# Mutating a nanobody against a Bacillaceae acylphosphatase

The starting design is a 120-residue nanobody with no reliably predicted position on its target, an acylphosphatase from Bacillaceae. All structures and binding outcomes here are computer predictions, not measurements.

Target sequence: MKTIHLIVHGHVQGVGFRYFAQTAALSEKVSGWVKNKEDGTVEAVAQGTENQLQSFVHTLRSGNRYARVEEIKVREADQNQAYADFKIIR

Starting nanobody: QVQLVESGGGVVQPGRSLRLSCAASGFTFSKQRMGWYRQAPGKQRELVASISGDDGDTNYADSVKGRFTISRDNSKNTMYLQMNSLKPEDTAVYYCATLVLSGSWYYDYWGQGTQVTVSS

Folding the sequences together gives this model.
Amino acid sequence: MKTIHLIVHGHVQGVGFRYFAQTAALSEKVSGWVKNKEDGTVEAVAQGTENQLQSFVHTLRSGNRYARVEEIKVREADQNQAYADFKIIR
Amino acid sequence: QVQLVESGGGVVQPGRSLRLSCAASGFTFSKQRMGWYRQAPGKQRELVASISGDDGDTNYADSVKGRFTISRDNSKNTMYLQMNSLKPEDTAVYYCATLVLSGSWYYDYWGQGTQVTVSS
Repeated sequence: MKTIHLIVHGHVQGVGFRYFAQTAALSEKVSGWVKNKEDGTVEAVAQGTENQLQSFVHTLRSGNRYARVEEIKVREADQNQAYADFKIIR
Repeated sequence: QVQLVESGGGVVQPGRSLRLSCAASGFTFSKQRMGWYRQAPGKQRELVASISGDDGDTNYADSVKGRFTISRDNSKNTMYLQMNSLKPEDTAVYYCATLVLSGSWYYDYWGQGTQVTVSS
């Protein structure tokens, strides 16, 4: 069980990307959350096994029909909290 | 430094096969999930296949299942994509990619790409 923090850069707000991320997390059995930031990026926290998390990030890089992902910055985060699901946060 | 170098692209007729290679250096290859991506002209980049470092778990895009096989040789720090039954729709630049931990951050690394063209 590992937790990562992601900042997604590109054309990623207003294009259904948070829903795409939630759908990808469900498919990969990853928990956490995703939200839009004021600077135009998308922030997420994702929790799962190393394999699940790496697969999740590879999926997000693909983007969806309208989103263009230019870069994802990822770091390890402290595991001081367990997430039960993957929520979109406003 | 991290380097990813693709090779094996070319021009082939529909129904033929190609094998792509991705030579990797500058990180612990055996621990990293590696991916093949492709980008056709005028289209967004898409994940084609990925393979884990630890257990060999694979994931394929639906459009390539049954035709493409991803593999890796950890002793050679090389990932492969065997592409059988190629179609014109497979025409794209193919990239290998991975995330590598440096300090507290994972960094996104991509190769330069190799062109695959499937045409009569």

Residues are numbered sequentially along each chain, not by an antibody scheme. Each mutant is made from and compared with the parent sequence, meaning the best design so far.

## 1. S52N

S52N, in the nanobody's CDR2 loop, reduces predicted binding. A small hydroxyl gives way to a larger amide, but neither version settles convincingly on the target, so no contact explains the loss.

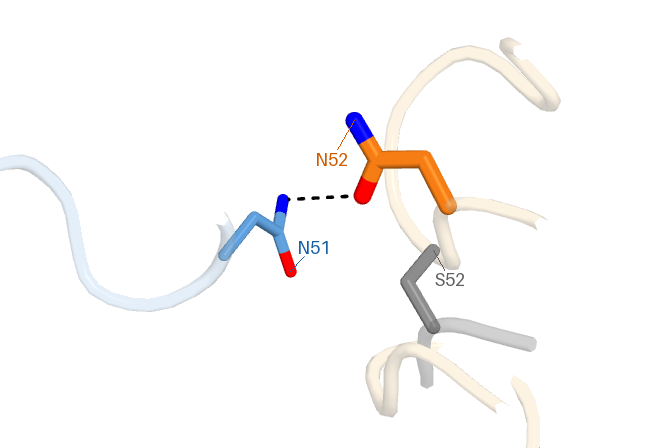
S52N near target Asn51, with the old side chain gray, the new one orange and the target's residues blue. Throughout, dashed lines are the polar contacts of just the one model drawn; some don't hold up in repeat predictions, and the text doesn't count them.

## 2. G35R

Predicted binding is also reduced by G35R in CDR1. Arginine adds bulk and charge where there was no side chain, although without a dependable complex any crowding is conjecture. The starting design remains the parent sequence.

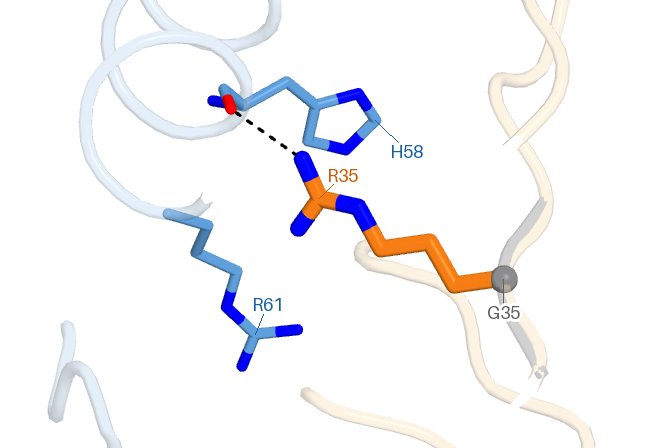
G35R near target His58 and Arg61, with the old binder laid onto the new pose.

## 3. L101N

L101N, in CDR3, improves predicted binding and is carried forward. The nanobody now has a defined position on the target, yet its Asn101 makes no consistent contact. Replacing a hydrophobic side chain with a polar one may favor a loop shape that lets other residues engage.

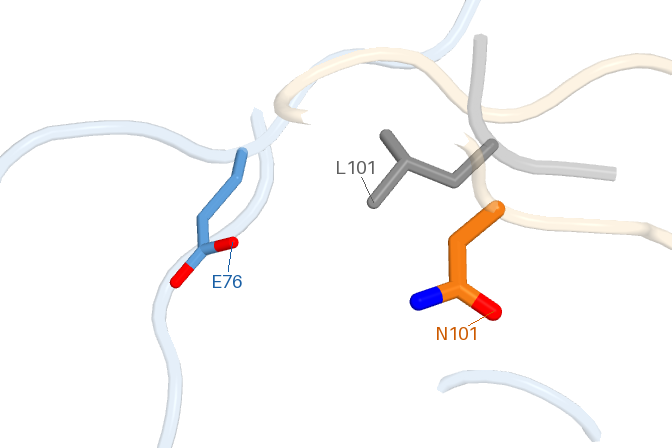
L101N with target Glu76.

## 4. S104T

With S104T, predicted binding is essentially unchanged, and the parent sequence keeps serine. Both residues join CDR3 to target Glu76 through a hydrogen bond between backbones, which has no need of threonine's extra methyl group.

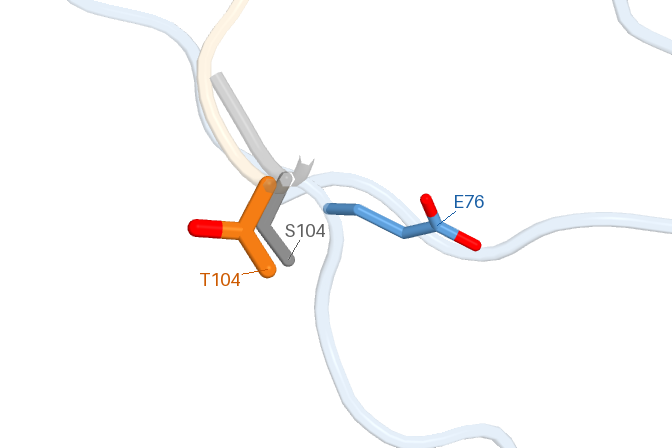
S104T with target Glu76.

## 5. Y106M

The CDR3 mutation Y106M reduces predicted binding. Nanobody Tyr106 hydrogen-bonds to target Lys2 and Glu50, rests against Ile4, Glu50, Val74, Arg75 and Glu76, and pairs its backbone with that of Val74. Methionine offers neither the ring nor the hydroxyl, which probably explains why the mutant has no reliable placement.

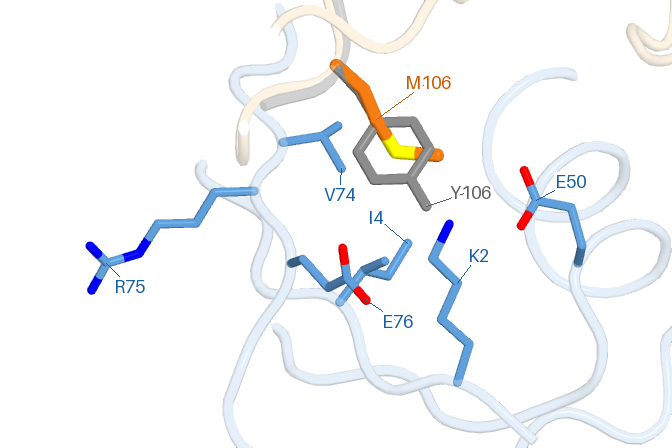
Y106M among target Lys2, Ile4, Glu50, Val74, Arg75 and Glu76.

## 6. K31P

K31P leaves predicted binding about the same and is not kept. Lys31 in CDR1 only grazes target Gln54, and proline makes no lasting contact, so there seems little to lose. Nanobody Arg33 gains a hydrogen bond to target Asn51, with no evident net benefit.

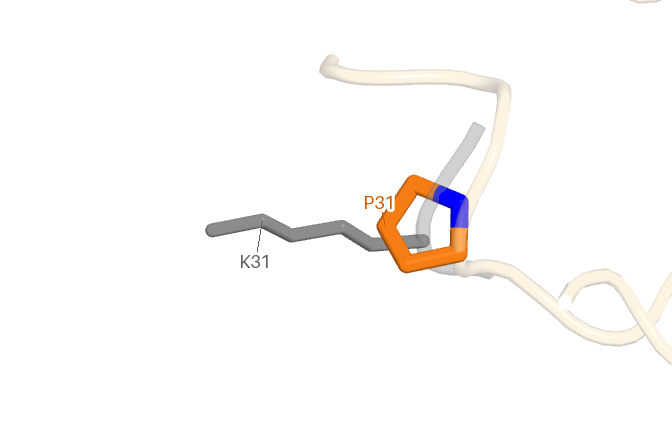
K31P, with no target residue close enough to draw.

## 7. S52N

S52N, now on the L101N background, again reduces predicted binding. Nanobody Ser52 lies just within reach of target Asn51, and with asparagine the whole arrangement becomes uncertain. The larger amide may fit poorly, though so faint a contact is thin evidence.

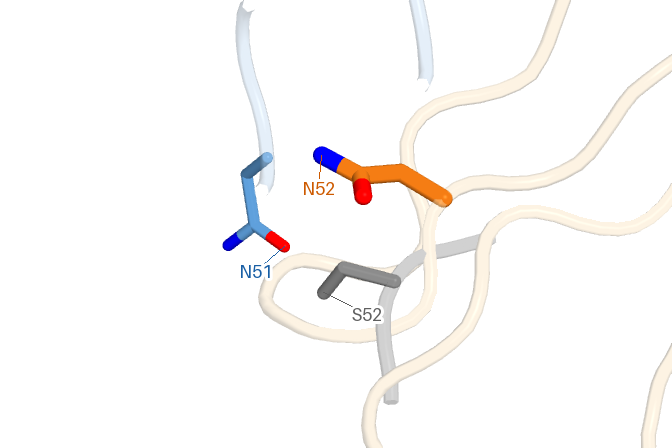
S52N with target Asn51.

## 8. L99T

Predicted binding is greatly reduced by L99T. Leu99 in CDR3 lies against Val57 on a target helix, a pairing of two hydrophobic side chains. Threonine is shorter and partly polar, so it likely covers the valine poorly, and the mutant loses its defined position.

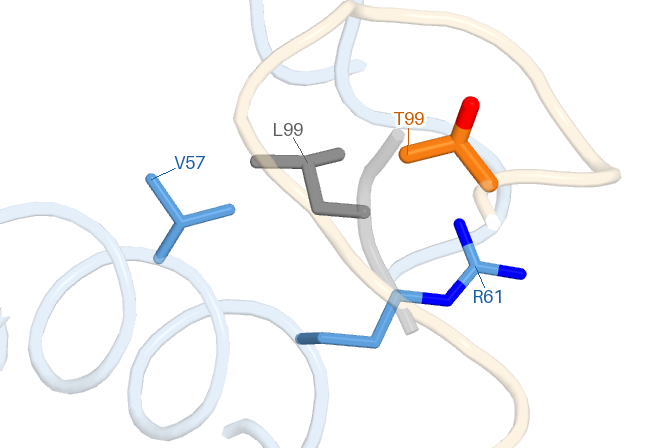
L99T near target Val57 and Arg61.

## 9. D54R

D54R, in CDR2, reduces predicted binding. Nanobody Asp54 hydrogen-bonds to target Asn51, whereas the mutant cannot be placed with confidence. Exchanging a short, negative hydrogen-bond acceptor for a long, positive donor plausibly spoils the local geometry.

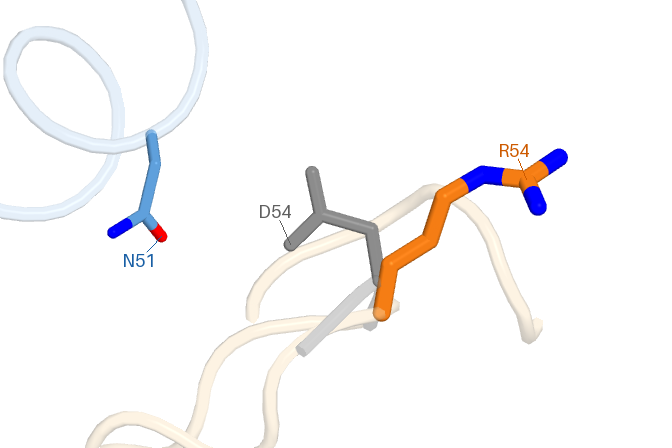
D54R with target Asn51.

## 10. D108A

The D108A mutant shows sharply reduced predicted binding. Asp108 in CDR3 sits against target Arg61 and forms a salt bridge with it. Alanine removes the carboxylate and leaves no dependable complex, suggesting that this charge pair is an anchor.

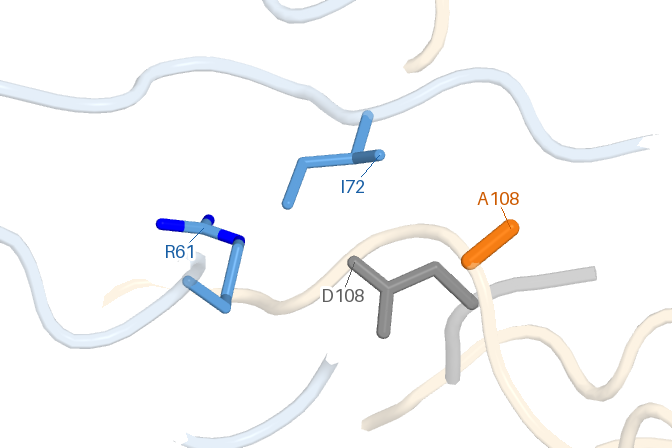
D108A near target Arg61 and Ile72.

## 11. R33I

R33I greatly reduces predicted binding. Arg33 in CDR1 lies along target helix residues Gln54, Ser55 and His58, with backbone-mediated hydrogen bonds to Gln54 and His58. With isoleucine the placement is unresolved, perhaps because a shorter, branched side chain cannot follow this polar surface. The parent sequence still carries only L101N.

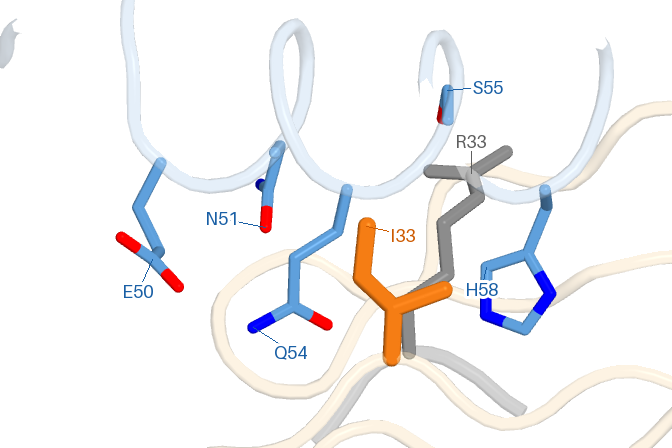
R33I near target Glu50, Asn51, Gln54, Ser55 and His58.

## 12. S104Y

Predicted binding holds about level with S104Y, which is not adopted. Nanobody Tyr104 retains the backbone bond to target Glu76 and leans on Arg75, while nanobody Leu99 gains a backbone hydrogen bond to target Gln54. Added contacts do not necessarily make a better design.

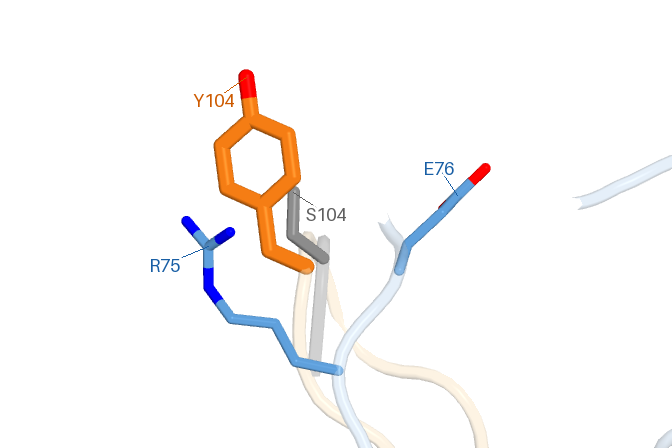
S104Y with target Arg75 and Glu76.

## 13. D108E

D108E improves predicted binding, making L101N/D108E the parent sequence. Nanobody Glu108 keeps both the packing and the salt bridge with target Arg61. Since the partner is the same, the extra methylene may simply let the charges meet more comfortably. Read alongside D108A, this suggests that the acid matters and its reach refines the fit.

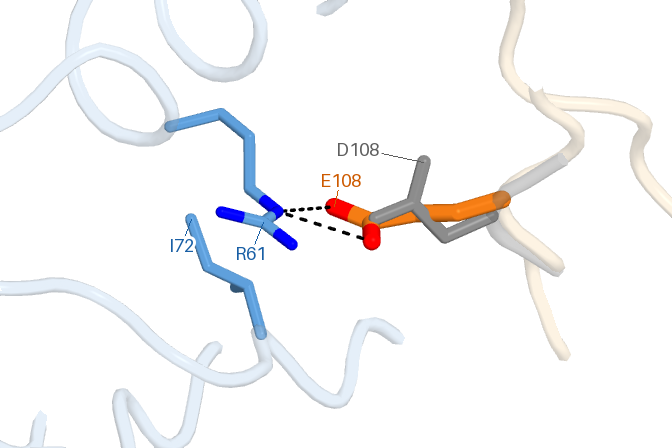
D108E near target Arg61 and Ile72.

## 14. Y106K

With Y106K, predicted binding is greatly reduced. Nanobody Tyr106 still bonds to target Lys2, Glu50 and the Val74 backbone, and covers strand residues Ile4, Val74, Arg75 and Glu76. The lysine mutant finds no convincing position. Like methionine, lysine lacks the ring and hydroxyl, and its charge may also be unwelcome near target Lys2 and Arg75.

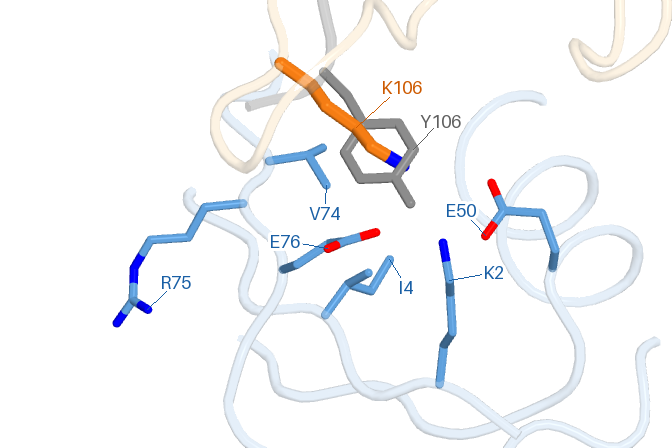
Y106K among target Lys2, Ile4, Glu50, Val74, Arg75 and Glu76.

## 15. G35Y

G35Y brings a large reduction in predicted binding. Nanobody Gly35 only brushes target His58, and tyrosine leaves the complex ill defined. Arginine also fares poorly here in the starting design, so glycine may be valuable for the room it leaves.

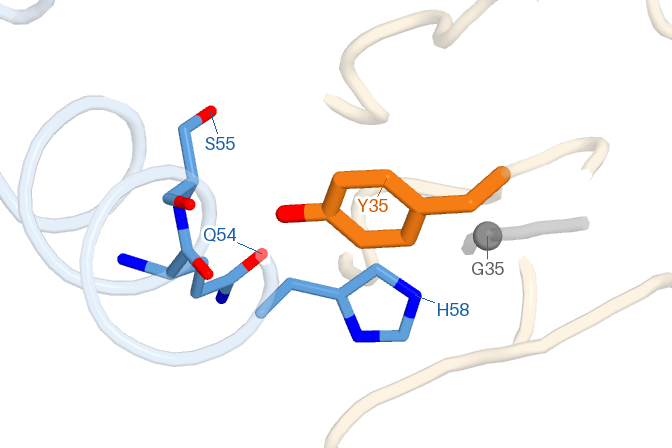
G35Y near target Gln54, Ser55 and His58.

## 16. Q32Y

Q32Y, in CDR1, greatly improves predicted binding and joins the parent sequence. Both glutamine and tyrosine make only glancing contact with target Gln54. Elsewhere, nanobody Asp54 regains its hydrogen bond to target Asn51, and nanobody Tyr106 stops resting on target Glu76. These shifts do not explain so large a gain; the ring might instead steady the nanobody's own loops.

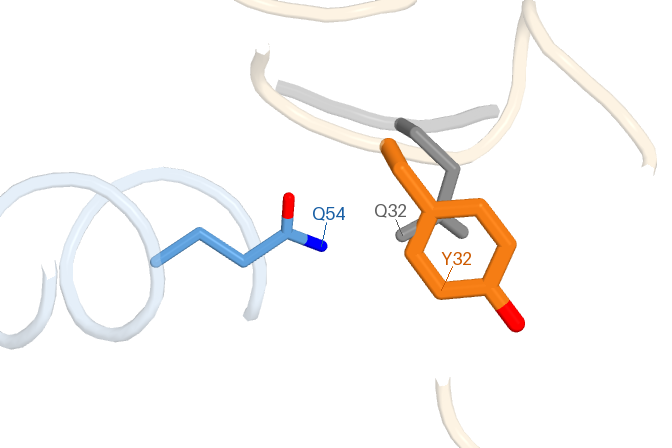
Q32Y with target Gln54.

## 17. R33V

Predicted binding is reduced with R33V, so arginine stays. Valine preserves the backbone-mediated bonds and packing with target Gln54 and His58, but loses Ser55. Both it and nanobody Ser52 now lie against target Asn51, evidently without making up the difference. As with R33I, the result suggests that a long, polar side chain suits this helix better than a branched hydrophobic one.

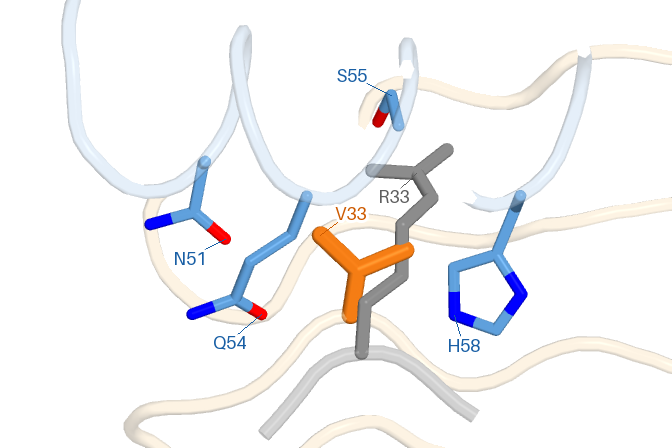
R33V near target Asn51, Gln54, Ser55 and His58.

## 18. S104G

S104G improves predicted binding and is kept. The backbone bond to target Glu76 persists, nanobody Lys31 gains a backbone hydrogen bond to target Gln54, and nanobody Glu108 now rests against target Ile72. Serine, threonine and tyrosine behave alike here, so glycine's extra backbone freedom may be what lets the loop settle better.

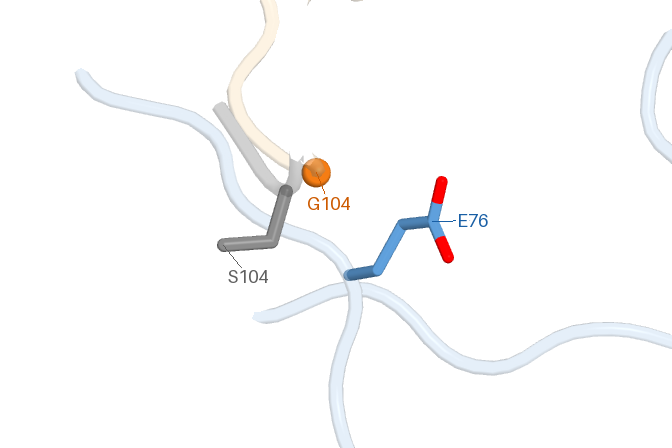
S104G with target Glu76.

## The final design

The best design is Q32Y/L101N/S104G/D108E, with a confidently modelled interface and greatly improved predicted binding relative to the start.

Final nanobody: QVQLVESGGGVVQPGRSLRLSCAASGFTFSKYRMGWYRQAPGKQRELVASISGDDGDTNYADSVKGRFTISRDNSKNTMYLQMNSLKPEDTAVYYCATLVNSGGWYYEYWGQGTQVTVSS

Its Asn101 now hydrogen-bonds to target Glu76, and its Glu108 to the backbone of target Ile72. The framework also takes part: its Tyr37 and Leu47 contact target His58 and Ser62, its Tyr37 and Trp110 lie against target Arg61, and its Gln44 meets target Arg68. Nanobody Arg45 sits near target Arg61, a possible repulsion. None of these framework positions is tested by mutation.

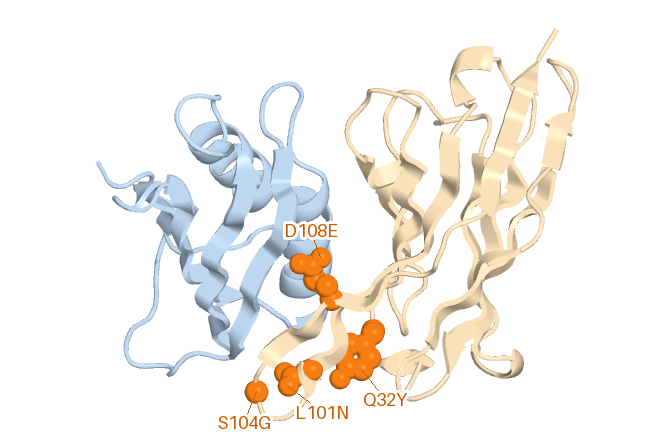
The whole final complex, with the target pale blue, the nanobody pale orange and the side chains that differ from the start as orange spheres.

## What this target wants from a binder

The predictions favor a nanobody that engages both the target helix running through Asn51 to Ser62 and the strand from Ile72 to Glu76. Against the helix, they favor arginine at binder position 33, aspartate at 54, hydrophobic leucine at 99 to cover target Val57, and an acid at 108, preferably glutamate, to pair with target Arg61. Against the strand, they favor tyrosine at binder position 106 for its ring and hydrogen bonds, flexible glycine at 104, and polar asparagine at 101. Tyrosine at 32 is strongly favored, apparently for an indirect reason.

They disfavor bulk at binder position 35, asparagine at 52, arginine at 54, branched hydrophobic residues at 33 and threonine at 99, as well as losing the tyrosine at 106 or the negative charge at 108.